Interviewer: The target is pyocin activator protein PrtN from an unclassified Bradyrhizobium: MSNPELPDFLKGKIVCSPEDGMRAINAKRTKFYEILNAGELQSYMDGSRRQIVVASLVDYVRRRLDAGKSKAA

The starting antibody Fv, numbered sequentially along its heavy (HC) and light (LC) chains, is: VH: QVQLVQSGAEVKKPGASVKVSCRASGYSIIKHVTSWVRQAPGQGLEWMGWINALLDDTDYSQKLQGRVTMTTDTSTNTVYMELRTLQSDDTAVYYCARNIKYILISSDSDITMVWGQGTTVTVSS VL: DVVMTQSPLSLPVTLGQPASISCRSSQSLVDSGGYNYLNWFQQGPGQSPRRLIYKASNRDSGVPDRFSGSGSGTDFTLKISRVEAEDVGVYYCMQDLEWPQTFGGGTKVEIK

In silico complex, binder last:
């Protein structure tokens, strides 16, 4: 079973902006912040800027794919 | 053999609704974003929106916001697009397409964007 | 929305001769990793669109090597080194960096 891979623009990065996180999982802003505020992603504040832990995006996608297998298979 | 097969042509009166189906085979719709694009006679391609089945999330073009709904049925691996309150300028060929937009690529070396055959919707009084 | 402008709108070409299509975006299509999110599509008469090029210069699987893409930022070009009869159709550029995805107006290639 394959795991999610990072898009090219995130390869080698440890953190990213919320906008890059949205692009990585194809989420619009409202859905992304729903996920973030539910604690599904790791993030922190760097001054006034929020940073998303890239590995947590991968872990989130993996969890969603595992949950979705019984529905799609 | 990745394939998208759409439902047949529809003729509708103004004010009615249409729901076009798009059945995927050779891949799971939960792994890829599905886009809908339409093309009025003699015109270019117009993006309508997309659905992310993994996140249960959608985004629609502002022009169509409020009139369009995209849904999935993962048990039949099918995506639906419903357009309501049809007007004559909604006459077009409607395409679904598997977008290569990123969710999961690692087990799938097929980077080809796949299109359905198109569904002609004609709106006339 | 990102506006995509193609030129020319119509391109009559002699069989075996080169063709060149331009696409310009209203803003840069470069992402944070340096990649250009510009795609080229071909639509033959009565056919669904088919992607030819992604990320400005990469040919999709099964696309002949006479098709090549180039450009960066806001200016992009699709070239056909030697036009063949099956290349007749309308060619569209499309950006997928910003929401919503937007298409150029199309370039009709035909044999003169």
């Amino acid at each position: 079973m394959s795991n999610p891979e990072l898009p090219d623009f995130l390869k080698g990065k440890i953190v990213c902006s919320p906008e890059d996180g949205m692009r990585a999982i194809n989420a619009k802003r409202t859905k992304f912040y729903e996920i973030l505020n539910a604690g599904e992603l790791q993030s922190y504040m760097d001054g006034s800027r929020r940073q998303i832990v890239v590995a947590s995006l991968v872990d989130y996608v993996r969890r969603r794919l595992d949950a979705g297998k019984s529905k799609a298979a | 053999q990745v394939q998208l097969v759409q439902s047949g042509a529809e003729v509708k009166k103004p004010g009615a609704s249409v729901k076009v189906s798009c059945r995927a085979s050779g891949y799971s719709i939960i792994k890829h974003v599905t886009s809908w694009v339409r093309q009025a006679p003699g015109q270019g391609l117009e993006w309508m929106g997309w659905i992310n089945a993994l996140l249960d999330d959608t985004d629609y073009s502002q022009k169509l916001q409020g009139r369009v709904t995209m849904t999935t049925d993962t048990s039949t691996n099918t995506v639906y697009m419903e357009l309501r309150t049809l007007q004559s300028d909604d006459t077009a060929v409607y395409y679904c397409a598997r977008n290569i937009k990123y969710i999961l690529i690692s087990s799938d070396s097929d980077i080809t964007m796949v299109w359905g055959q198109g569904t002609t919707v004609t709106v006339s009084s | 929305d990102v506006v995509m402008t193609q030129s020319p709108l119509s391109l009559p070409v002699t069989l075996g001769q080169p063709a060149s299509i331009s696409c310009r975006s209203s803003q840069s299509l470069v992402d944070s990793g340096g990649y250009n999110y510009l795609n080229w599509f071909q639509q033959g008469p009565g056919q669904s669109p088919r992607r030819l090029i992604y990320k400005a210069s990469n040919r999709d699987s099964g696309v002949p090597d006479r098709f090549s893409g180039s450009g960066s930022g806001t200016d992009f070009t699709l070239k056909i080194s030697r036009v063949e009869a099956e290349d007749v159709g309308v060619y569209y550029c499309m950006q997928d960096l910003e929401w919503p995805q937007t298409f150029g107006g199309g370039t009709k290639v035909e044999i003169k």

Designer: Every structure and binding effect discussed here is computed, not measured.

Interviewer: What happens with HC aspartate 57 to tyrosine and LC tyrosine 35 to tryptophan?

Designer: Predicted affinity is essentially unchanged, so the parent sequence stays. In CDR-H2, HC Tyr57 gives up the salt bridge to target Lys28, but HC Asp59 forms one, perhaps compensating. In CDR-L1, LC Trp35 lies against target Asp8 just as tyrosine does.

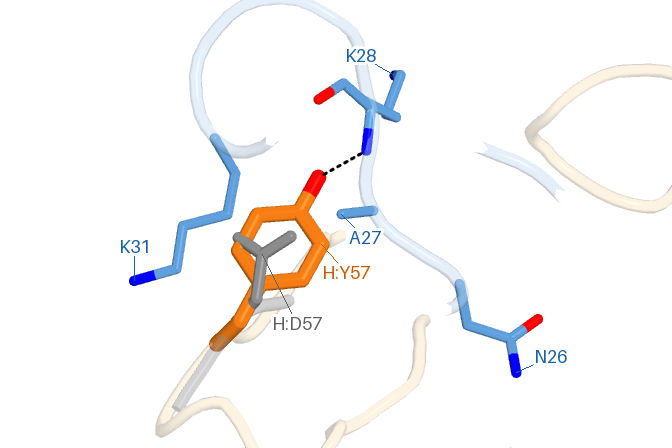
HC aspartate 57 to tyrosine near target Lys28 and Lys31, with the old side chain gray, the new orange and target residues blue. Each close-up shows one of several predicted models, with close polar atoms joined by dashes; the text counts only contacts that most of the models share.

Interviewer: And HC leucine 55 to phenylalanine, HC isoleucine 103 to valine and LC aspartate 31 to glutamate?

Designer: This mutant is expected to reduce affinity. HC Phe55 reaches target Ile35 and Arg64 but leaves Ala27, and the salt bridge from HC Asp57 to target Lys28 disappears, possibly because the ring crowds the loop. HC Val103 still only grazes the target, and LC Glu31 keeps the contact with target Phe9.

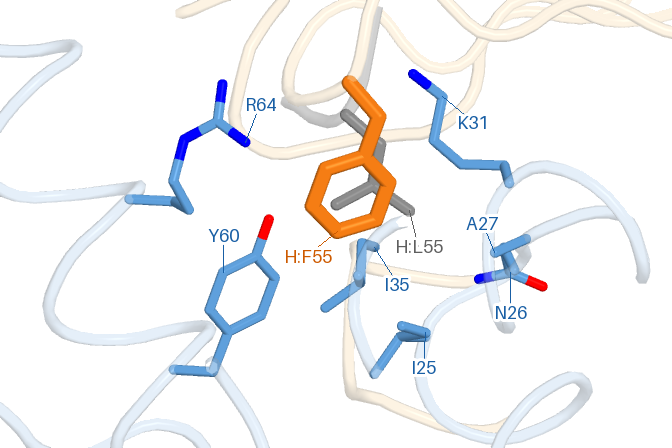
HC leucine 55 to phenylalanine beside target Ile25, Ile35 and Tyr60.

Interviewer: What about HC tyrosine 102 to leucine, HC isoleucine 103 to leucine and LC tyrosine 35 to phenylalanine?

Designer: Predicted affinity increases, and this becomes the parent sequence. In CDR-H3, HC Leu103 settles against target Pro7, Ala24, Leu57 and Val61, where isoleucine makes little contact. LC Phe35 adds target Phe9. Burying these nonpolar surfaces plausibly outweighs the lost backbone hydrogen bond from HC 102 to target Asn26, though no swap can be credited alone.

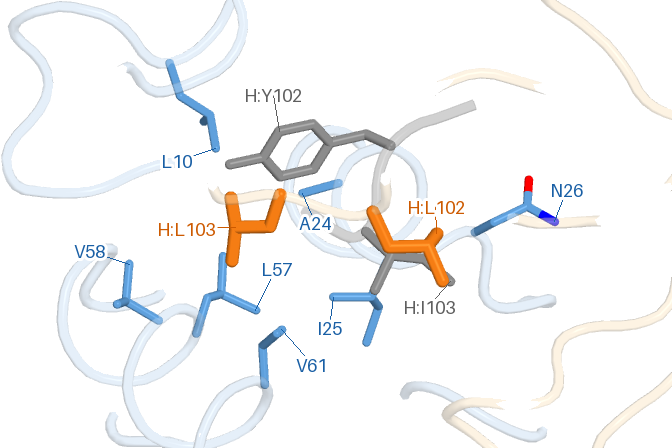
HC isoleucine 103 and tyrosine 102 to leucine near target Ala24, Leu57 and Val61, with the old binder overlaid on the new pose.

Interviewer: Suppose we take HC leucine 103 to proline and LC phenylalanine 35 to tyrosine?

Designer: Predicted affinity decreases. HC Pro103 touches target Pro7, Phe9 and Ala24, but its compact ring misses Leu57 and Val61. LC Tyr35 loses target Phe9, so both swaps give up hydrophobic contacts.

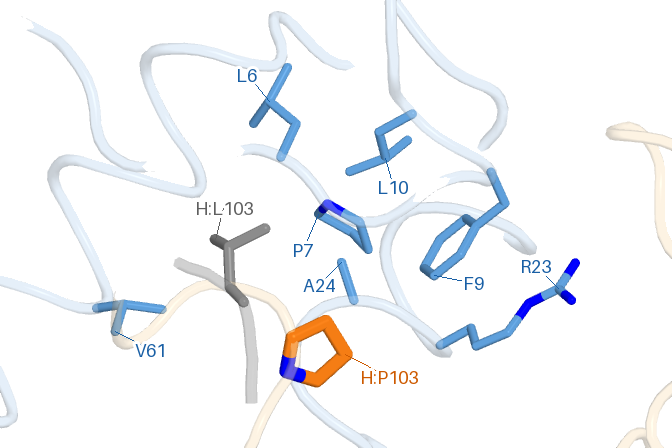
HC leucine 103 to proline among target Pro7, Phe9, Ala24 and Val61.

Interviewer: How do HC isoleucine 30 to valine and HC leucine 55 to tyrosine fare?

Designer: They are expected to reduce affinity sharply. The shorter HC Val30 loses target Gly68. HC Tyr55 hydrogen-bonds to the backbone of target Ile25, while HC Asn52 loses its own bond there and HC Asp56 loses its salt bridge to target Arg64. The ring may be disturbing its neighbours.

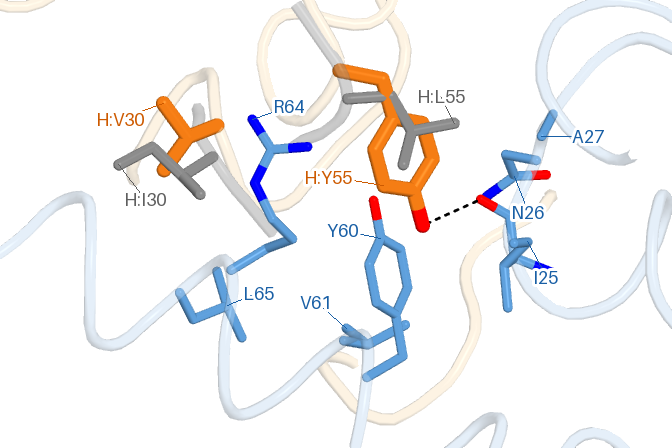
HC leucine 55 to tyrosine and isoleucine 30 to valine near target Ile25, Arg64 and Leu65.

Interviewer: And HC lysine 31 to arginine with HC threonine 58 to aspartate?

Designer: The pair is expected to enhance affinity, and both swaps enter the parent sequence. HC Asp58 keeps its backbone hydrogen bond to target Lys28 and adds a salt bridge, while HC Asp57 gains contacts with that lysine. HC Arg31 only brushes target Leu65, so charge pairing seems the likelier explanation.

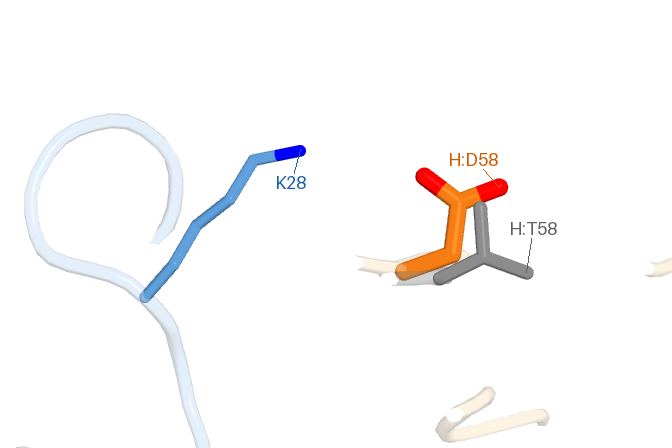
HC threonine 58 to aspartate beside target Lys28.

Interviewer: What do HC leucine 102 to phenylalanine and HC leucine 104 to isoleucine do?

Designer: Together they lower predicted affinity. HC Phe102 shifts from target Arg23 and Ala24 to Ile25 and Asn26. HC Ile104 keeps the backbone bond to target Glu5 but trades Val61 and Arg62 for Leu6 and Val58. HC Leu103 also loses target Ala24, suggesting that shape matters as well as hydrophobicity.

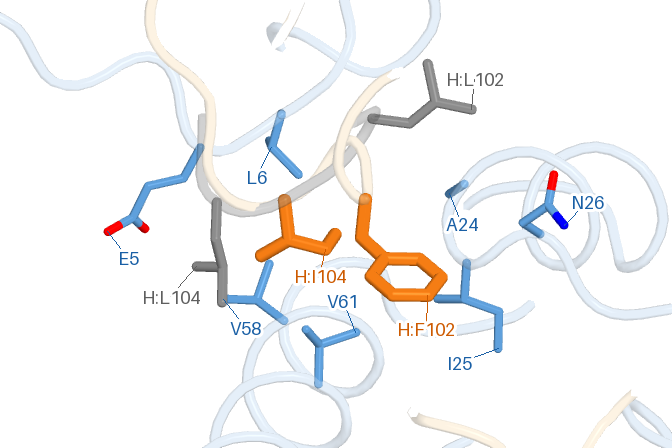
HC leucine 104 to isoleucine and leucine 102 to phenylalanine near target Glu5, Asn26 and Val58.

Interviewer: What about HC leucine 54 to histidine and HC leucine 103 to glycine?

Designer: Predicted affinity decreases steeply. HC His54 retains the backbone hydrogen bond to target Arg64 but loses leucine's packing against Val61, Arg64 and Leu65. HC Gly103 has no side chain to cover target Ala24, Leu57 and Val61. Two hydrophobic anchors go at once, which probably explains the drop.

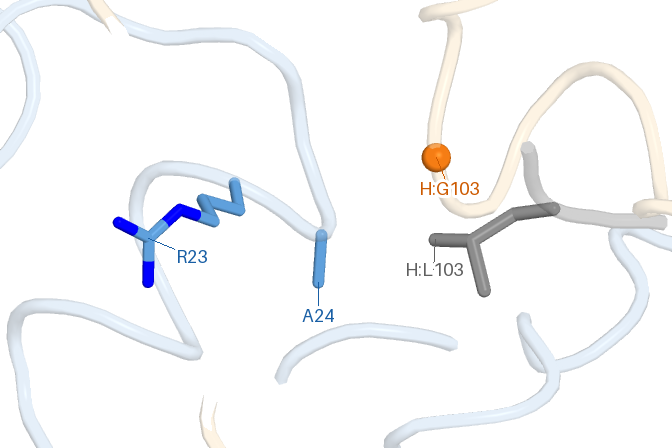
HC leucine 103 to glycine near target Arg23 and Ala24, with the old binder overlaid on the new pose.

Interviewer: And HC leucine 104 to isoleucine, paired with LC aspartate 96 to serine?

Designer: That is expected to reduce affinity. HC Ile104 now occupies target Ala24, Leu57, Val58 and Val61, while HC Leu103 loses Leu57 and Val61, apparently displaced by its neighbour. In CDR-L3, LC Ser96 loses aspartate's faint contact with target Arg23.

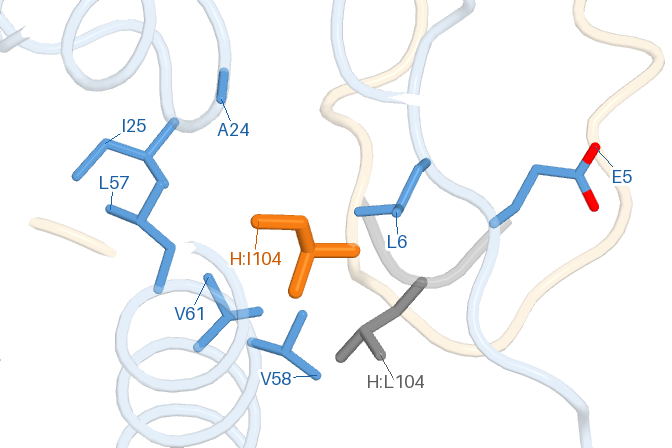
HC leucine 104 to isoleucine against target Ala24, Leu57, Val58 and Val61.

Interviewer: What follows from HC valine 33 to glycine and HC leucine 104 to arginine?

Designer: A large decrease in predicted affinity. HC Gly33 loses valine's contact with target Asn26. HC Arg104 gives up the backbone bond to target Glu5 and the packing on Val61 and Arg62. A positive charge probably sits poorly beside a valine and another arginine.

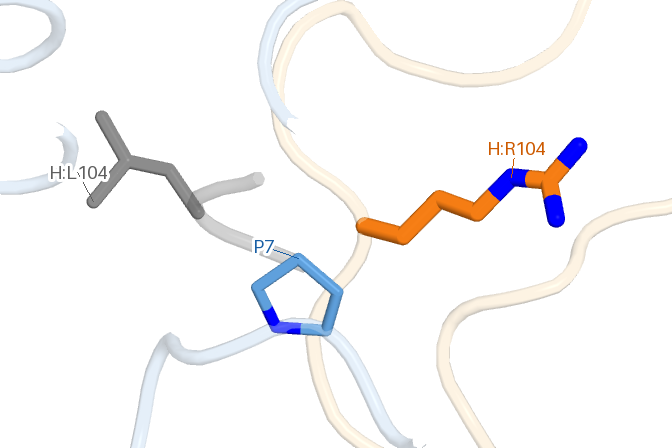
HC leucine 104 to arginine near target Pro7, with the old binder overlaid on the new pose.

Interviewer: Consider HC aspartate 57 to asparagine, HC leucine 103 to valine and HC isoleucine 105 to valine.

Designer: This mutant is expected to reduce affinity greatly. Neutral HC Asn57 keeps the hydrogen bond to target Lys28's backbone but cannot form the salt bridge. HC Val103 falls short of target Leu57 and Val61. HC 105 makes little contact either way, so the other swaps are likelier causes.

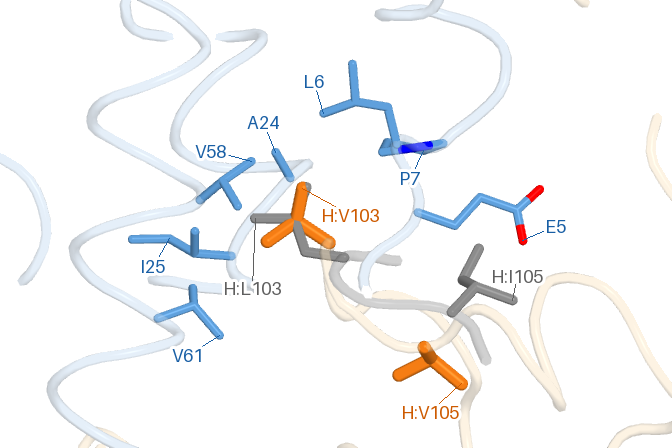
HC leucine 103 and isoleucine 105 to valine near target Glu5, Pro7 and Ala24.

Interviewer: And HC asparagine 52 to leucine, HC isoleucine 105 to asparagine and LC phenylalanine 35 to tyrosine?

Designer: Predicted affinity falls a long way, and the modelled complex is too uncertain to read contacts from. In the parent sequence, HC Asn52 hydrogen-bonds to the backbone of target Ile25 and Asn26. Leucine's side chain cannot, which may contribute.

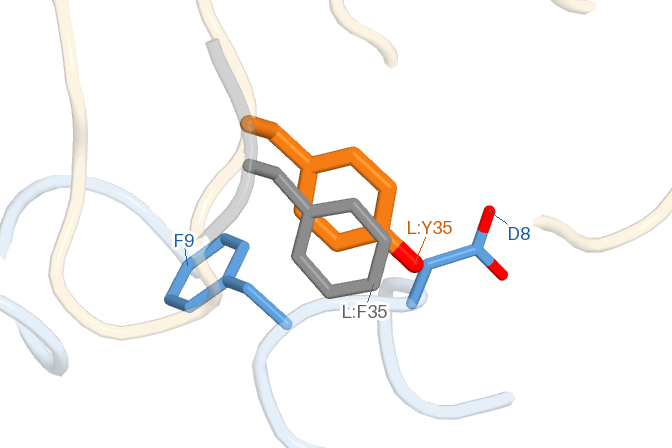
LC phenylalanine 35 to tyrosine with target Asp8 and Phe9.

Interviewer: How about HC leucine 103 to tryptophan and LC aspartate 31 to valine?

Designer: Predicted affinity decreases. HC Trp103 spreads over target Glu5, Leu6, Pro7, Ala24, Ile25 and Val58, yet loses Leu57 and Val61. HC Ile30 and Leu54 also lose contacts, so the bulky ring may push the partners apart. LC 31 remains marginal.

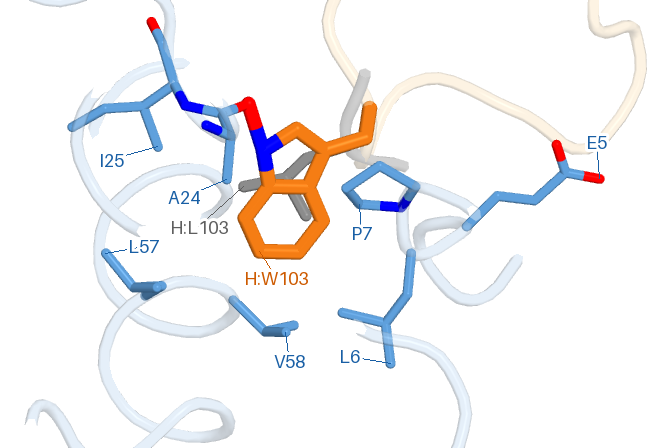
HC leucine 103 to tryptophan among target Leu6, Pro7, Ala24 and Val58.

Interviewer: What of HC asparagine 52 to arginine, HC leucine 54 to isoleucine and LC phenylalanine 35 to arginine?

Designer: They are expected to reduce affinity severely, and no reliable binding arrangement emerges. The swaps replace residues that hold target Ile25 and Asn26, Val61 and Leu65, and Asp8 and Phe9, respectively. Which loss matters most is unclear.

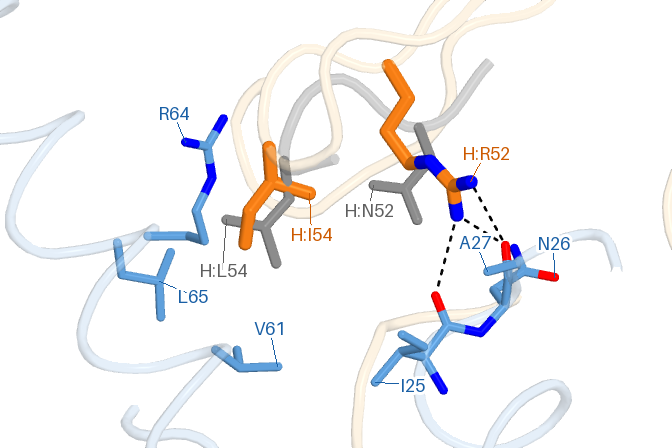
HC leucine 54 to isoleucine and asparagine 52 to arginine with target Ile25, Asn26 and Leu65.

Interviewer: And HC aspartate 58 to glutamate, LC aspartate 31 to glutamine and LC lysine 55 to asparagine?

Designer: Predicted affinity holds about level, and the parent sequence stays. HC Glu58 loses the salt bridge to target Lys28, LC Asn55 loses the one to target Asp8, and LC Gln31 hardly engages. Packing gained elsewhere may compensate, but some is also lost, so the contacts don't fully explain this.

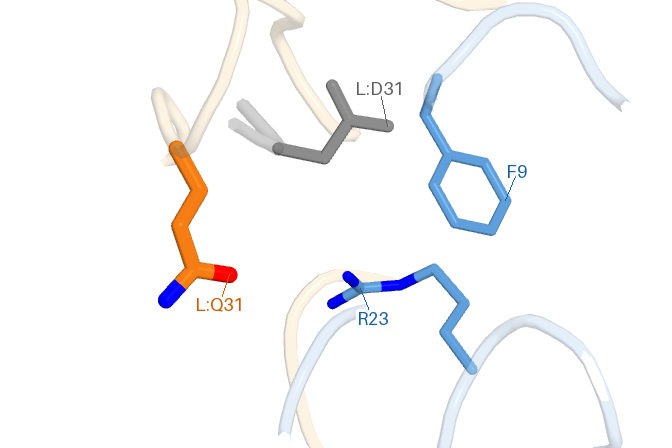
LC aspartate 31 to glutamine near target Phe9 and Arg23.

Interviewer: What happens with HC leucine 55 to tryptophan, HC isoleucine 100 to glutamine and LC serine 32 to aspartate?

Designer: Predicted affinity decreases markedly. HC Trp55 gains target Val61 and Arg64 but leaves Ala27 and Ile35, while HC leucines 54, 102 and 103 each lose a contact, suggesting crowding. LC Asp32 exchanges hydrogen bonds to target Lys13 and Asp20 for a salt bridge to Lys13. HC 100 makes no lasting contact either way.

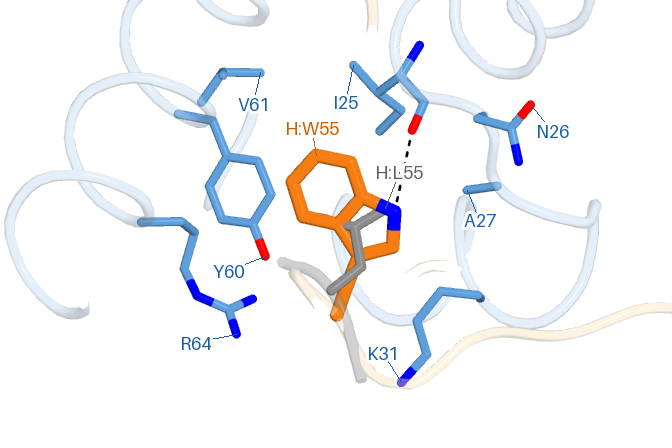
HC leucine 55 to tryptophan beside target Ile25, Tyr60, Val61 and Arg64.

Interviewer: And HC isoleucine 100 to proline with LC tyrosine 37 to glutamine?

Designer: These swaps are expected to enhance affinity, and both are kept. LC Gln37 still rests against target Arg23 and adds a hydrogen bond, while LC Asp31 gains a salt bridge to that arginine. This may outweigh HC Leu103 losing target Leu57. HC Pro100 stays off the target, though it could stiffen CDR-H3.

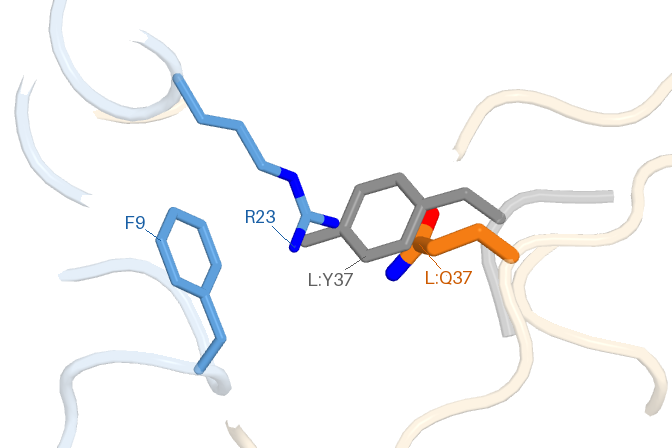
LC tyrosine 37 to glutamine near target Arg23 and Phe9.

Interviewer: Which design comes out best overall?

Designer: That last mutant, with a confidently modelled interface and much higher predicted affinity than the start. It carries HC Arg31, Asp58, Pro100, Leu102 and Leu103, plus LC Phe35 and Gln37: VH: QVQLVQSGAEVKKPGASVKVSCRASGYSIIRHVTSWVRQAPGQGLEWMGWINALLDDDDYSQKLQGRVTMTTDTSTNTVYMELRTLQSDDTAVYYCARNPKLLLISSDSDITMVWGQGTTVTVSS VL: DVVMTQSPLSLPVTLGQPASISCRSSQSLVDSGGFNQLNWFQQGPGQSPRRLIYKASNRDSGVPDRFSGSGSGTDFTLKISRVEAEDVGVYYCMQDLEWPQTFGGGTKVEIK

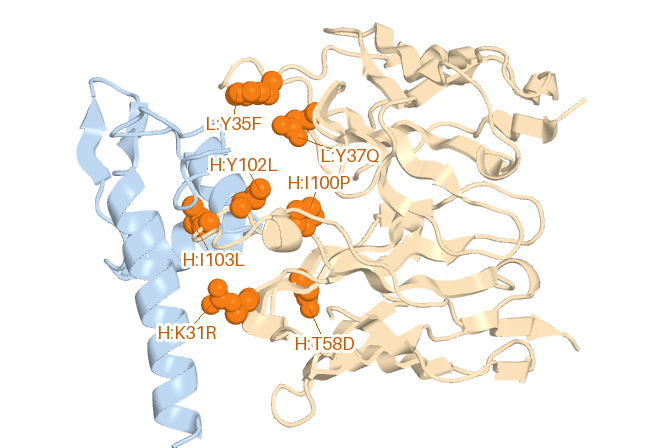
The final complex, with the target pale blue, the binder pale orange and the changed side chains as orange spheres.

Interviewer: So what does this target want from a binder?

Designer: The predictions favor leucines at HC 102 to 104, covering the largely nonpolar surface around target Pro7, Ala24, Val58 and Val61, and at HC 54 and 55, against target Leu65, Ile25 and Tyr60. LC Phe35 suits target Phe9.

Around that core, they favor HC Asn52 bonding to the target backbone, CDR-H2 aspartates facing target Lys28 and Arg64, and LC Gln37 and Asp31 meeting target Arg23, although some individual salt bridges appear dispensable.

They disfavor aromatic rings at HC 55, smaller or much larger residues at HC 103, isoleucine or arginine at HC 104, and leucine or arginine at HC 52. Since every swap comes with others, these preferences are inferences from combinations.